# Antibody variants against a bacterial non-canonical purine NTP pyrophosphatase

Target, a bacterial non-canonical purine NTP pyrophosphatase: MTNIVYATTNQGKFSEVQKLFAGHNMTIHSVAEYNVNIDVDETGTTLEENAILKAEAYRDAIRGDVIVLGDDTGVEIDALGGEPGIKVRRWKGYKMTDKEIITYAMKRLKDVPENKRTAQFRTVIAVAKRGVATRTFSGILPGRIVAEPHKYREEGLPFQPLFFATEYNQMLYQIHTLPMSEKLAQNIITHRERAVISAIPYLMSVI

Starting antibody Fv, numbered sequentially along each chain: VH: QVQLVQSGAEVKKPGASVKVSCKAFGYTFTVYRMHWVRQAPGQGLEWVGWINANNGDTNYAQKFQGRVTMTRDTSISTAYMELSRLRSDDTAVYYCARNRQYSLDLLIWGQGTMVTVSS VL: DIQMTQSPSSVSASVGDRVTIACRASESVVVLFNWYQQRPGKAPQLLIYAADDLESGVPSRFSGSGSGTDFTLTINSLQPEDFATYYCQQYFGLRLTFGGGTKLEIK

Backbone model:
Amino acid sequence: MTNIVYATTNQGKFSEVQKLFAGHNMTIHSVAEYNVNIDVDETGTTLEENAILKAEAYRDAIRGDVIVLGDDTGVEIDALGGEPGIKVRRWKGYKMTDKEIITYAMKRLKDVPENKRTAQFRTVIAVAKRGVATRTFSGILPGRIVAEPHKYREEGLPFQPLFFATEYNQMLYQIHTLPMSEKLAQNIITHRERAVISAIPYLMSVI
Amino acid sequence: QVQLVQSGAEVKKPGASVKVSCKAFGYTFTVYRMHWVRQAPGQGLEWVGWINANNGDTNYAQKFQGRVTMTRDTSISTAYMELSRLRSDDTAVYYCARNRQYSLDLLIWGQGTMVTVSS
Amino acid sequence: DIQMTQSPSSVSASVGDRVTIACRASESVVVLFNWYQQRPGKAPQLLIYAADDLESGVPSRFSGSGSGTDFTLTINSLQPEDFATYYCQQYFGLRLTFGGGTKLEIK
């Protein structure tokens, strides 16, 4: 049986996917189990390209026959032609603080009515295996950018006080305060979880 | 012009049920949650739960789990709270309250409904 | 559920005094925290939201402070209409809890 390895050092991402896999009688392995130390230069211009670069780099660095998951996540605002996309942290061409990103989002959208500020979080999962063309799977969390940001802040997550998840009638900062039991009770499924779920039938076909 | 208008006072015997209504005016009912908060005579505020007016999902305080049912009728912009197997310590004023958009600050409050439970 | 411990339970003060009311959460609620005023016989009214933002129409003698677990409501230059009971409230995790209340009595 071929091992499935998640190419991430983020424990939160790993735990999220691990729980999904357990619910499908599947096992996900950490890159830490494979004693691999590489830096992946994410030079892609799309979420798909970056996810593929990450998945293939780890696939090539790990000895043996493995299946590797790579991912990339972005925010796409419709009124801004899909900006920032992959460039959230570097939206203005340089590394921005959370405050700068929030301020810039409000500036760019100031003349857009709130009901026209549609946006989405999107995660792409790339599945890489030797001898098989790499495939990608996407998951979205649709919503909109509110006119007035909430005061809530979590470092590294500048869109939490801005993003209203329309499917759940809920701000993203509020969703992130939920314990897993409440997420399950309210059937709240993240964009990453959606991307992974869409990949599971393919994963089962190639393991 | 935003307001919440609740049904009138109720007197019930132990073991009965009560259903309190809360009609919303002046805003889009389905955008918000409706909260229920009670206050026994001389006591503090106690959150009972909320209902998401859009999809009907509910969240109840643990103390009321199994005895409270919250529903809504979007065609008449009305939320309901039903409390069953009443006992004397359920005697309280029951408020409905609507949250602020994008947070759960309880901004708009109904006038309250006195529910008295006595044998 | 997150417990909110409010102190003192009552306070007597004179018009013109400065009054401070404390509230402590059993776990961090960040800034998902509000203060309410309830006058006798009336429904509660939102006073302060997001820990330190005054609701529209609230006099500037009211202020809030804190984040995480420790929060304070301050009333500068107490007025006769400030005789009321004050409640703190958190909503972390989409579940609400109130503090036990602080009854402010005019001396």

All structures and outcomes here came from computational prediction, and none was measured in an experiment.

## Step 1: light Y91R/F92Q/G93Q

With light Y91R/F92Q/G93Q, predicted affinity fell sharply from that of the starting design. In the original CDR-L3, light Tyr91 had hydrogen-bonded to target His150 and Tyr173. Light Phe92 had rested against target Thr177, which also formed a hydrogen bond with the backbone of light Gly93.

The variant could not be placed reliably on the target, so its contacts were unknown. Exchanging two aromatic rings for flexible polar chains may have removed a shaped contact surface. The starting design remained the current lead.

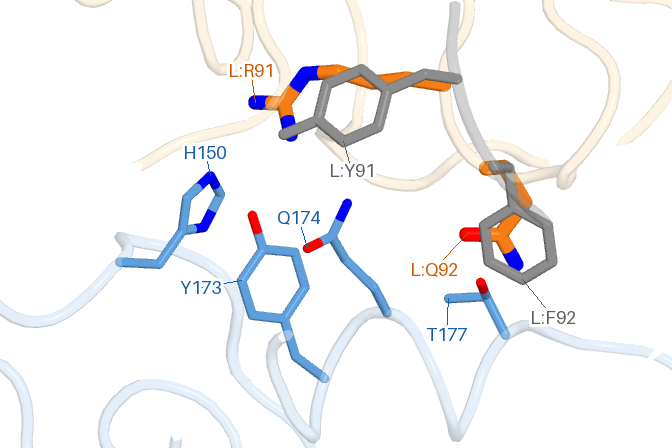
Light Y91R/F92Q laid onto the earlier design's pose, with old side chains in gray, new ones in orange, and target His150, Tyr173, Gln174 and Thr177 in blue. Each close-up shows one of several predicted models, with close polar atoms joined by dashes; the text counts only contacts that most of the models share.

## Step 2: heavy V31E and light V30K

Heavy V31E with light V30K was predicted to bind far better, and the variant became the current lead. In CDR-H1, heavy Glu31 only grazed target Asn169, as valine had. In CDR-L1, light Lys30 took over valine's packing against target Tyr152.

Lysine can lay its methylene groups along a ring while keeping its charge in water, and both sites may have suited polar residues. The unchanged contacts, however, did not explain so large a gain or show which mutation produced it.

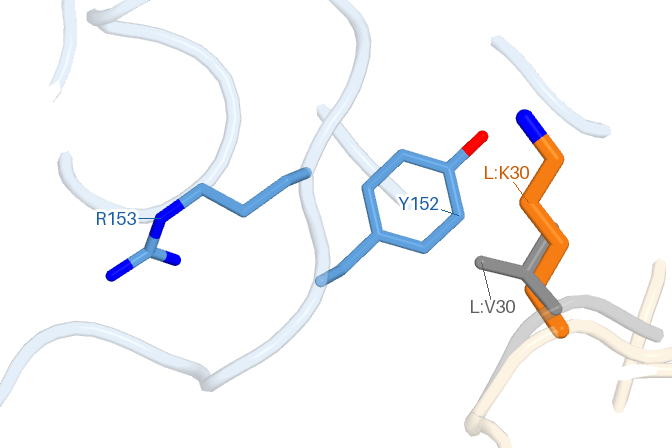
Light V30K beside target Tyr152 and Arg153.

## Step 3: light D52Y/L94V

The predicted effect of light D52Y/L94V was strongly negative, and neither mutation was kept. Light Asp52 in CDR-L2 had formed a salt bridge with target Lys151, while light Leu94 in CDR-L3 had fitted against target Gln170, Gln174 and Leu178.

No dependable model of the new complex emerged. Tyrosine lacks the charge needed for the bridge and valine has less reach than leucine, so either change could have contributed.

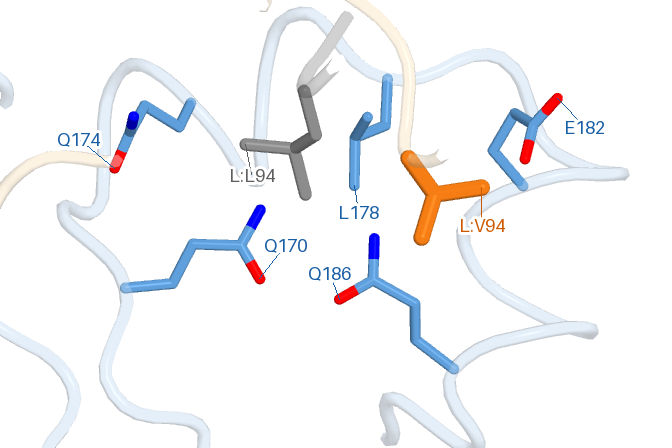
Light L94V among target Gln170, Gln174, Leu178, Glu182 and Gln186.

## Step 4: heavy Y102F and light D52K/D53G

Predicted affinity dropped steeply with heavy Y102F and light D52K/D53G, leaving the current lead in place. Heavy Tyr102 in CDR-H3 had hydrogen-bonded to target Glu114 and Arg144 and packed against target Glu114, Val146, Phe164 and Met171. Its backbone had bonded to target Tyr173. Both light-chain aspartates had paired with target Lys151.

The variant's binding geometry was uncertain. Phenylalanine lacks tyrosine's hydroxyl, and the light mutations removed both acids while introducing a positive charge that could repel the target lysine. These likely costs could not be separated.

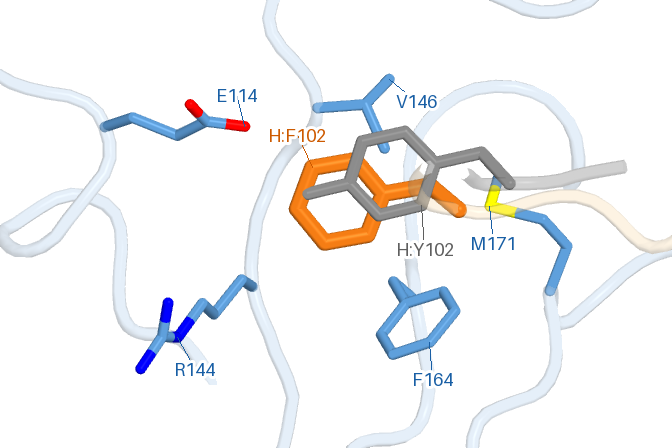
Heavy Y102F with target Glu114, Arg144, Val146, Phe164 and Met171.

## Step 5: heavy L104F and light R95K

Heavy L104F and light R95K raised predicted affinity, and both were carried forward. Heavy Leu104 in CDR-H3 had brushed target Gln174, whereas phenylalanine lightly touched target Gln170 as well. Light Arg95 in CDR-L3 had no consistent partner, and its lysine replacement just reached target Glu182.

A broader side chain near the glutamines and an amine near a carboxylate were plausible benefits, although both contacts were marginal.

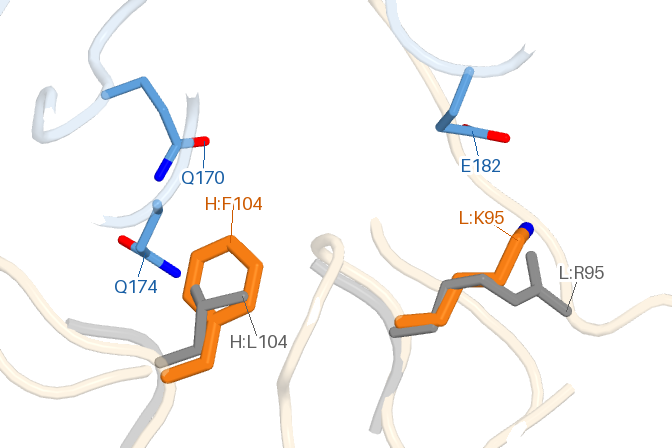
Heavy L104F and light R95K near target Gln170, Gln174 and Glu182.

## Step 6: heavy Y102G and light F92L

The variant carrying heavy Y102G and light F92L was predicted to bind much worse and was set aside. Heavy Gly102 preserved the backbone bond to target Tyr173 but lost everything the tyrosine side chain had supplied. Light Leu92 only skimmed target Thr177, where phenylalanine had packed.

Elsewhere, light Leu32 lost its packing with target Tyr152, and light Ala50 lost its contacts with target Lys151. New packing of heavy Trp50 on target Gln186 and heavy Gln101 on target Phe164 apparently could not make up for the missing rings.

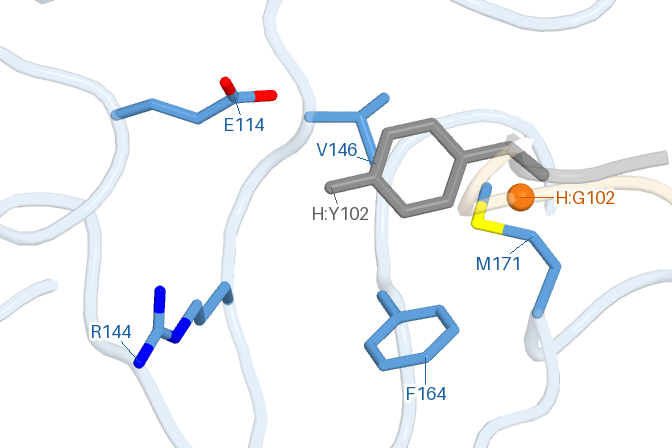
Heavy Y102G facing target Glu114, Arg144, Val146, Phe164 and Met171.

## Step 7: heavy W50Q/F104S

Heavy W50Q/F104S had a negative predicted effect, so the current lead stood. In CDR-H2, a glancing contact between heavy Trp50 and target Gln186 gave way to one between heavy Gln50 and target Gln170. Heavy Ser104 gained a hydrogen bond to target Gln174, which phenylalanine had only brushed.

Meanwhile, heavy Arg33 lost its hydrogen bonds to target Gln170 and the target Asn169 backbone, packing against the glutamine instead. Light Leu94 exchanged packing on target Gln174 for target Gln186. The two large rings may have helped position their neighbours, a role that one new hydrogen bond would not replace.

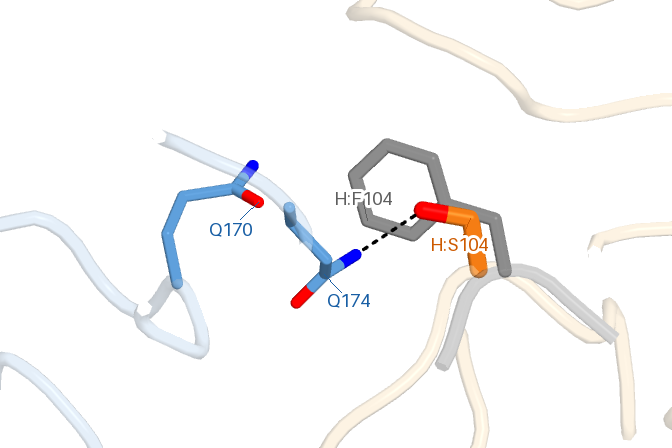
Heavy F104S beside target Gln170 and Gln174.

## Step 8: heavy S103Y and light L32W/L94F

A large fall in predicted affinity followed heavy S103Y with light L32W/L94F, and the mutations were dropped. Heavy Ser103 in CDR-H3 had lain just within reach of target His150, Tyr173 and Gln174. Light Leu32 in CDR-L1 had packed against target Tyr152 and Tyr173, and light Leu94 against target Gln170, Gln174 and Leu178.

All three replacements added aromatic bulk close to the target. Crowding was therefore a reasonable suspicion, but the modelled complex was too uncertain to confirm it.

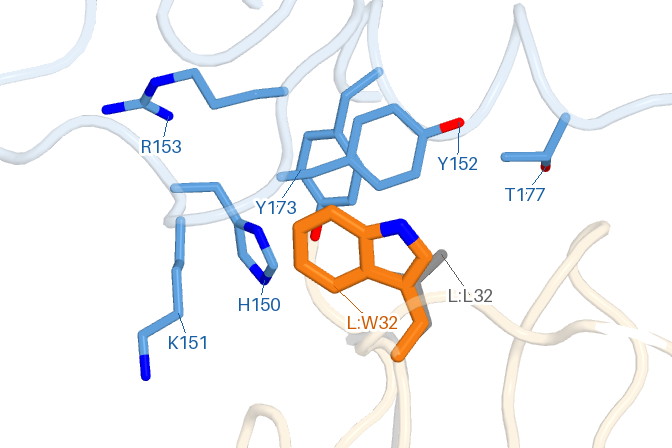
Light L32W laid onto the earlier design's pose, with target His150, Lys151, Tyr152, Arg153, Tyr173 and Thr177.

## Step 9: heavy Y102D and light K30Y

Combining heavy Y102D with light K30Y gave a variant predicted to bind far worse, and the current lead was retained. Light Lys30 had lain against target Tyr152, and heavy Tyr102 had spanned a site with both charged and hydrophobic parts.

The new contacts could not be established. Aspartate might attract target Arg144, but it could also repel target Glu114 and would poorly cover target Val146, Phe164 and Met171. The light mutation's share of the loss was unknown.

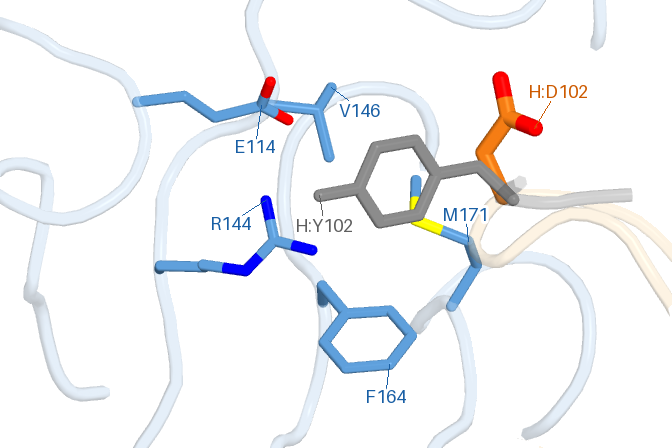
Heavy Y102D with target Glu114, Arg144, Val146, Phe164 and Met171.

## Step 10: heavy E31T/R33K

Predicted affinity was essentially unchanged by heavy E31T/R33K, and this CDR-H1 pair was not adopted. Heavy Thr31 grazed target Asn169 just as glutamate had. Heavy Lys33 kept arginine's hydrogen bonds to target Gln170 and the target Tyr168 backbone, but lost the one to the target Asn169 backbone.

Unless the two mutations offset each other, neither that bond nor the negative charge at heavy position 31 mattered much.

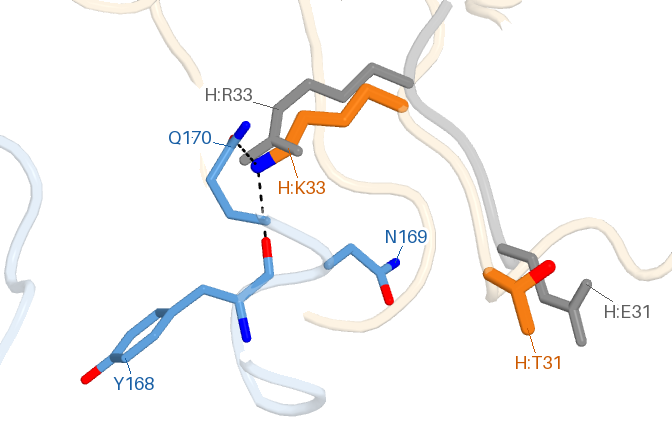
Heavy E31T/R33K alongside target Tyr168, Asn169 and Gln170.

## Step 11: heavy Y102G/F104I

For heavy Y102G/F104I, the predicted effect was again strongly negative, and the current lead stayed. Glycine removed the side chain with which heavy Tyr102 had engaged its site, while isoleucine replaced a ring that had lightly touched target Gln170 and Gln174.

The prediction yielded no trustworthy arrangement of the partners. Every replacement of heavy Tyr102 had now accompanied a large loss, which suggested an anchoring role, although it had never been mutated alone.

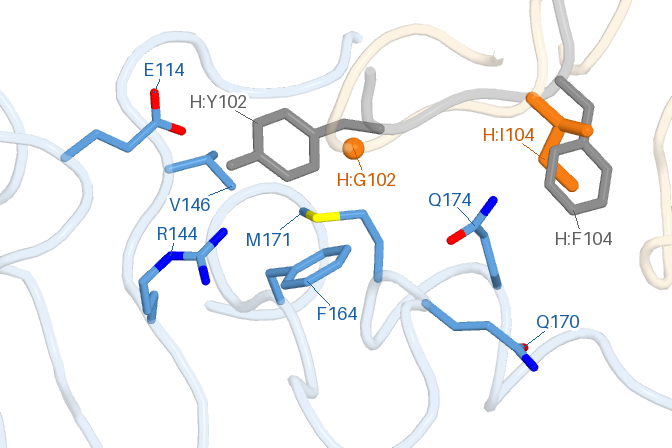
Heavy Y102G/F104I with target Glu114, Arg144, Val146, Phe164, Gln170, Met171 and Gln174.

## Step 12: heavy R33V and light G93Y/L94S

Predicted affinity rose with heavy R33V and light G93Y/L94S, making this variant the current lead. Light Tyr93 replaced glycine's backbone bond to target Thr177 with packing across target Thr177, Leu178 and Pro179. Light Ser94 traded leucine's packing for a hydrogen bond to target Gln170.

Heavy Val33 gave up arginine's hydrogen bonds and made only faint contact with target Tyr168 and Asn169. However, the heavy Tyr32 backbone now bonded to target Asn169, heavy Asn52 bonded to the target Glu167 backbone, and heavy Trp50 packed against target Gln186. Covering a largely nonpolar patch with a ring while redistributing the polar contacts may explain the joint gain.

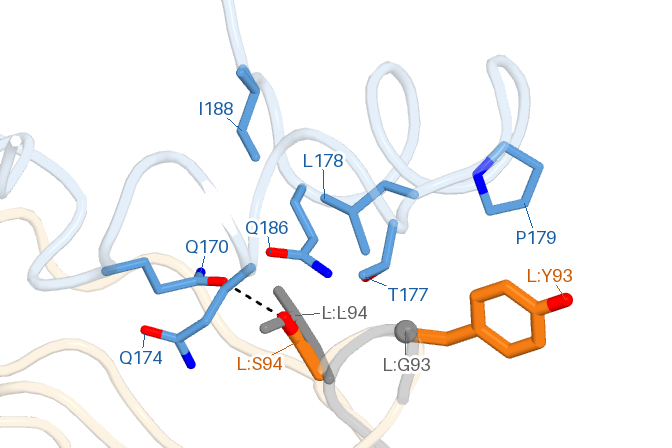
Light G93Y/L94S near target Gln170, Gln174, Thr177, Leu178 and Pro179.

## Step 13: heavy N52F and light L32V

With heavy N52F and light L32V, the antibody was predicted to bind much worse, and both mutations were discarded. Heavy Asn52 in CDR-H2 had hydrogen-bonded to target Asn169 and to the backbone of target Glu167 and Tyr168. Phenylalanine offered only packing against target Tyr168 and Asn169. Light Val32 kept leucine's partners, target Tyr152 and Tyr173.

Nearby, the bonds to target Asn169 shifted from heavy Thr30 and Tyr32 to heavy Glu31 and Asn99, and heavy Asn54 lost its bond to the target Thr166 backbone. Disruption of this polar network seemed the likelier cause, since a phenyl ring cannot reproduce an amide's hydrogen bonds.

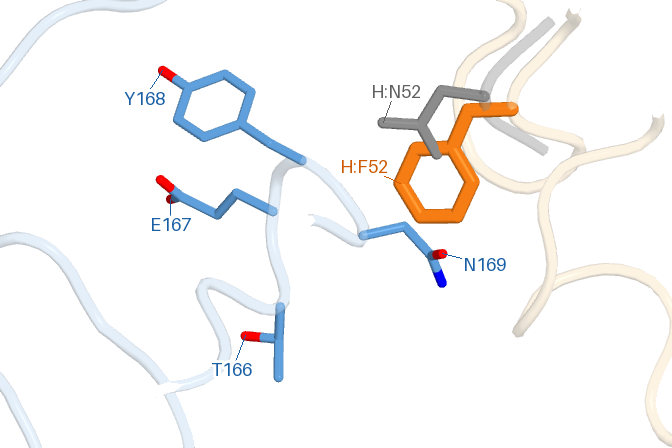
Heavy N52F beside target Thr166, Glu167, Tyr168 and Asn169.

## Step 14: heavy W50S/N54T and light Y91K

Heavy W50S/N54T with light Y91K lowered predicted affinity greatly and did not displace the current lead. Heavy Trp50 had rested on target Gln186, and heavy Asn54, also in CDR-H2, had bonded to the backbone of target Thr166 and Glu167. Light Tyr91 had bonded to target Tyr173 and packed against target Gln174.

How the variant would sit on the target remained unresolved. It may have weakened several separate contact sites at once. As in step 1, a basic residue at light position 91 accompanied a large loss.

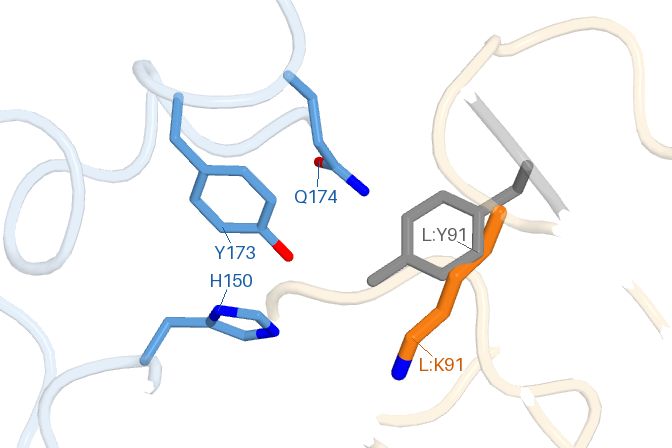
Light Y91K with target His150, Tyr173 and Gln174.

## Step 15: heavy N54Q/Q101W/F104L

Predicted affinity fell far below that of the current lead with heavy N54Q/Q101W/F104L, and the variant was not kept. The longer heavy Gln54 held the bond to the target Thr166 backbone but lost the one to target Glu167. Heavy Leu104 merely brushed target Gln174, whereas phenylalanine had packed against target Gln170.

In CDR-H3, heavy Gln101 had scarcely reached target Arg144 and Phe164. Tryptophan packed against both and against target Glu114, and heavy Glu31 gained a salt bridge to target Arg144. Yet heavy Tyr102 lost its own contacts with target Arg144 and Phe164, suggesting that the new interactions competed with established ones.

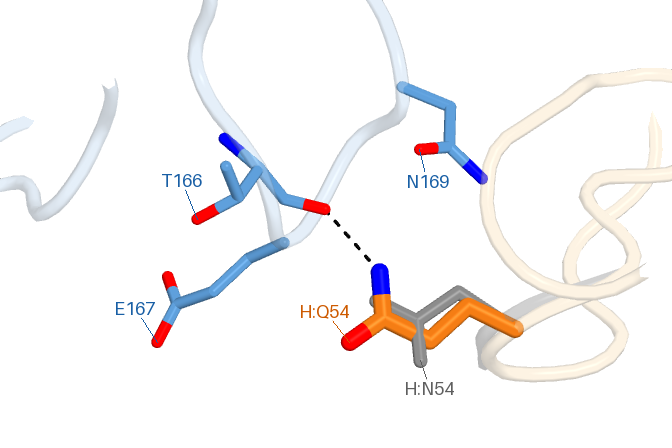
Heavy N54Q near target Thr166, Glu167 and Asn169.

## The resulting design

The best design was that of step 12, predicted to bind far better than the start and modelled with a confident interface. It carried heavy V31E/R33V/L104F and light V30K/G93Y/L94S/R95K.

Final sequence: VH: QVQLVQSGAEVKKPGASVKVSCKAFGYTFTEYVMHWVRQAPGQGLEWVGWINANNGDTNYAQKFQGRVTMTRDTSISTAYMELSRLRSDDTAVYYCARNRQYSFDLLIWGQGTMVTVSS VL: DIQMTQSPSSVSASVGDRVTIACRASESVKVLFNWYQQRPGKAPQLLIYAADDLESGVPSRFSGSGSGTDFTLTINSLQPEDFATYYCQQYFYSKLTFGGGTKLEIK

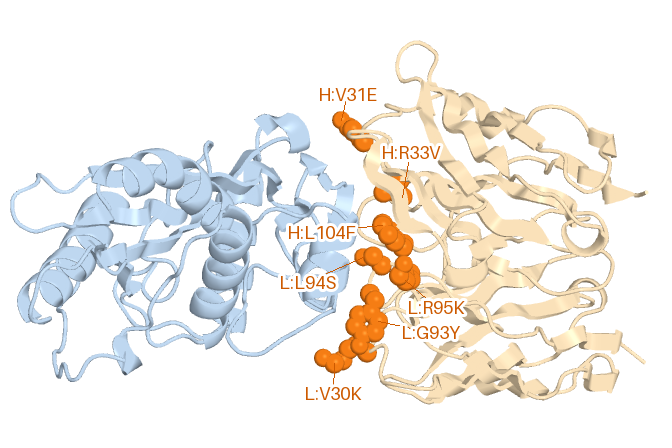
The whole final complex, with the target in pale blue, the antibody in pale orange and side chains that differ from the start as orange spheres.

## What the predictions favored

Because mutations always came in groups, preferences at single positions were inferences. The predictions most consistently favored tyrosine at heavy 102, with a ring for target Val146, Phe164 and Met171 and a hydroxyl for target Glu114 and Arg144. They also favored short amides at heavy 52 and 54, matched to the target stretch from Thr166 to Asn169, and aromatic residues at heavy 50 and 104.

On the light chain, the favored pattern placed acids at 52 and 53 beside target Lys151, leucine at 32 against target Tyr152 and Tyr173, and aromatic residues at 91 to 93 along the target surface from Tyr173 to Pro179. Light Lys30, Ser94 and Lys95 each belonged to an improving combination, and in the final model they met target Tyr152, Gln170 and Glu182, respectively, the last through a salt bridge. Heavy positions 31 and 33 appeared more tolerant.

The predictions disfavored combinations that replaced or competed with heavy Tyr102, removed the acids facing target Lys151, disturbed the CDR-H2 asparagines, put a positive charge at light 91, or added bulk at heavy 103 and light 32 and 94 together.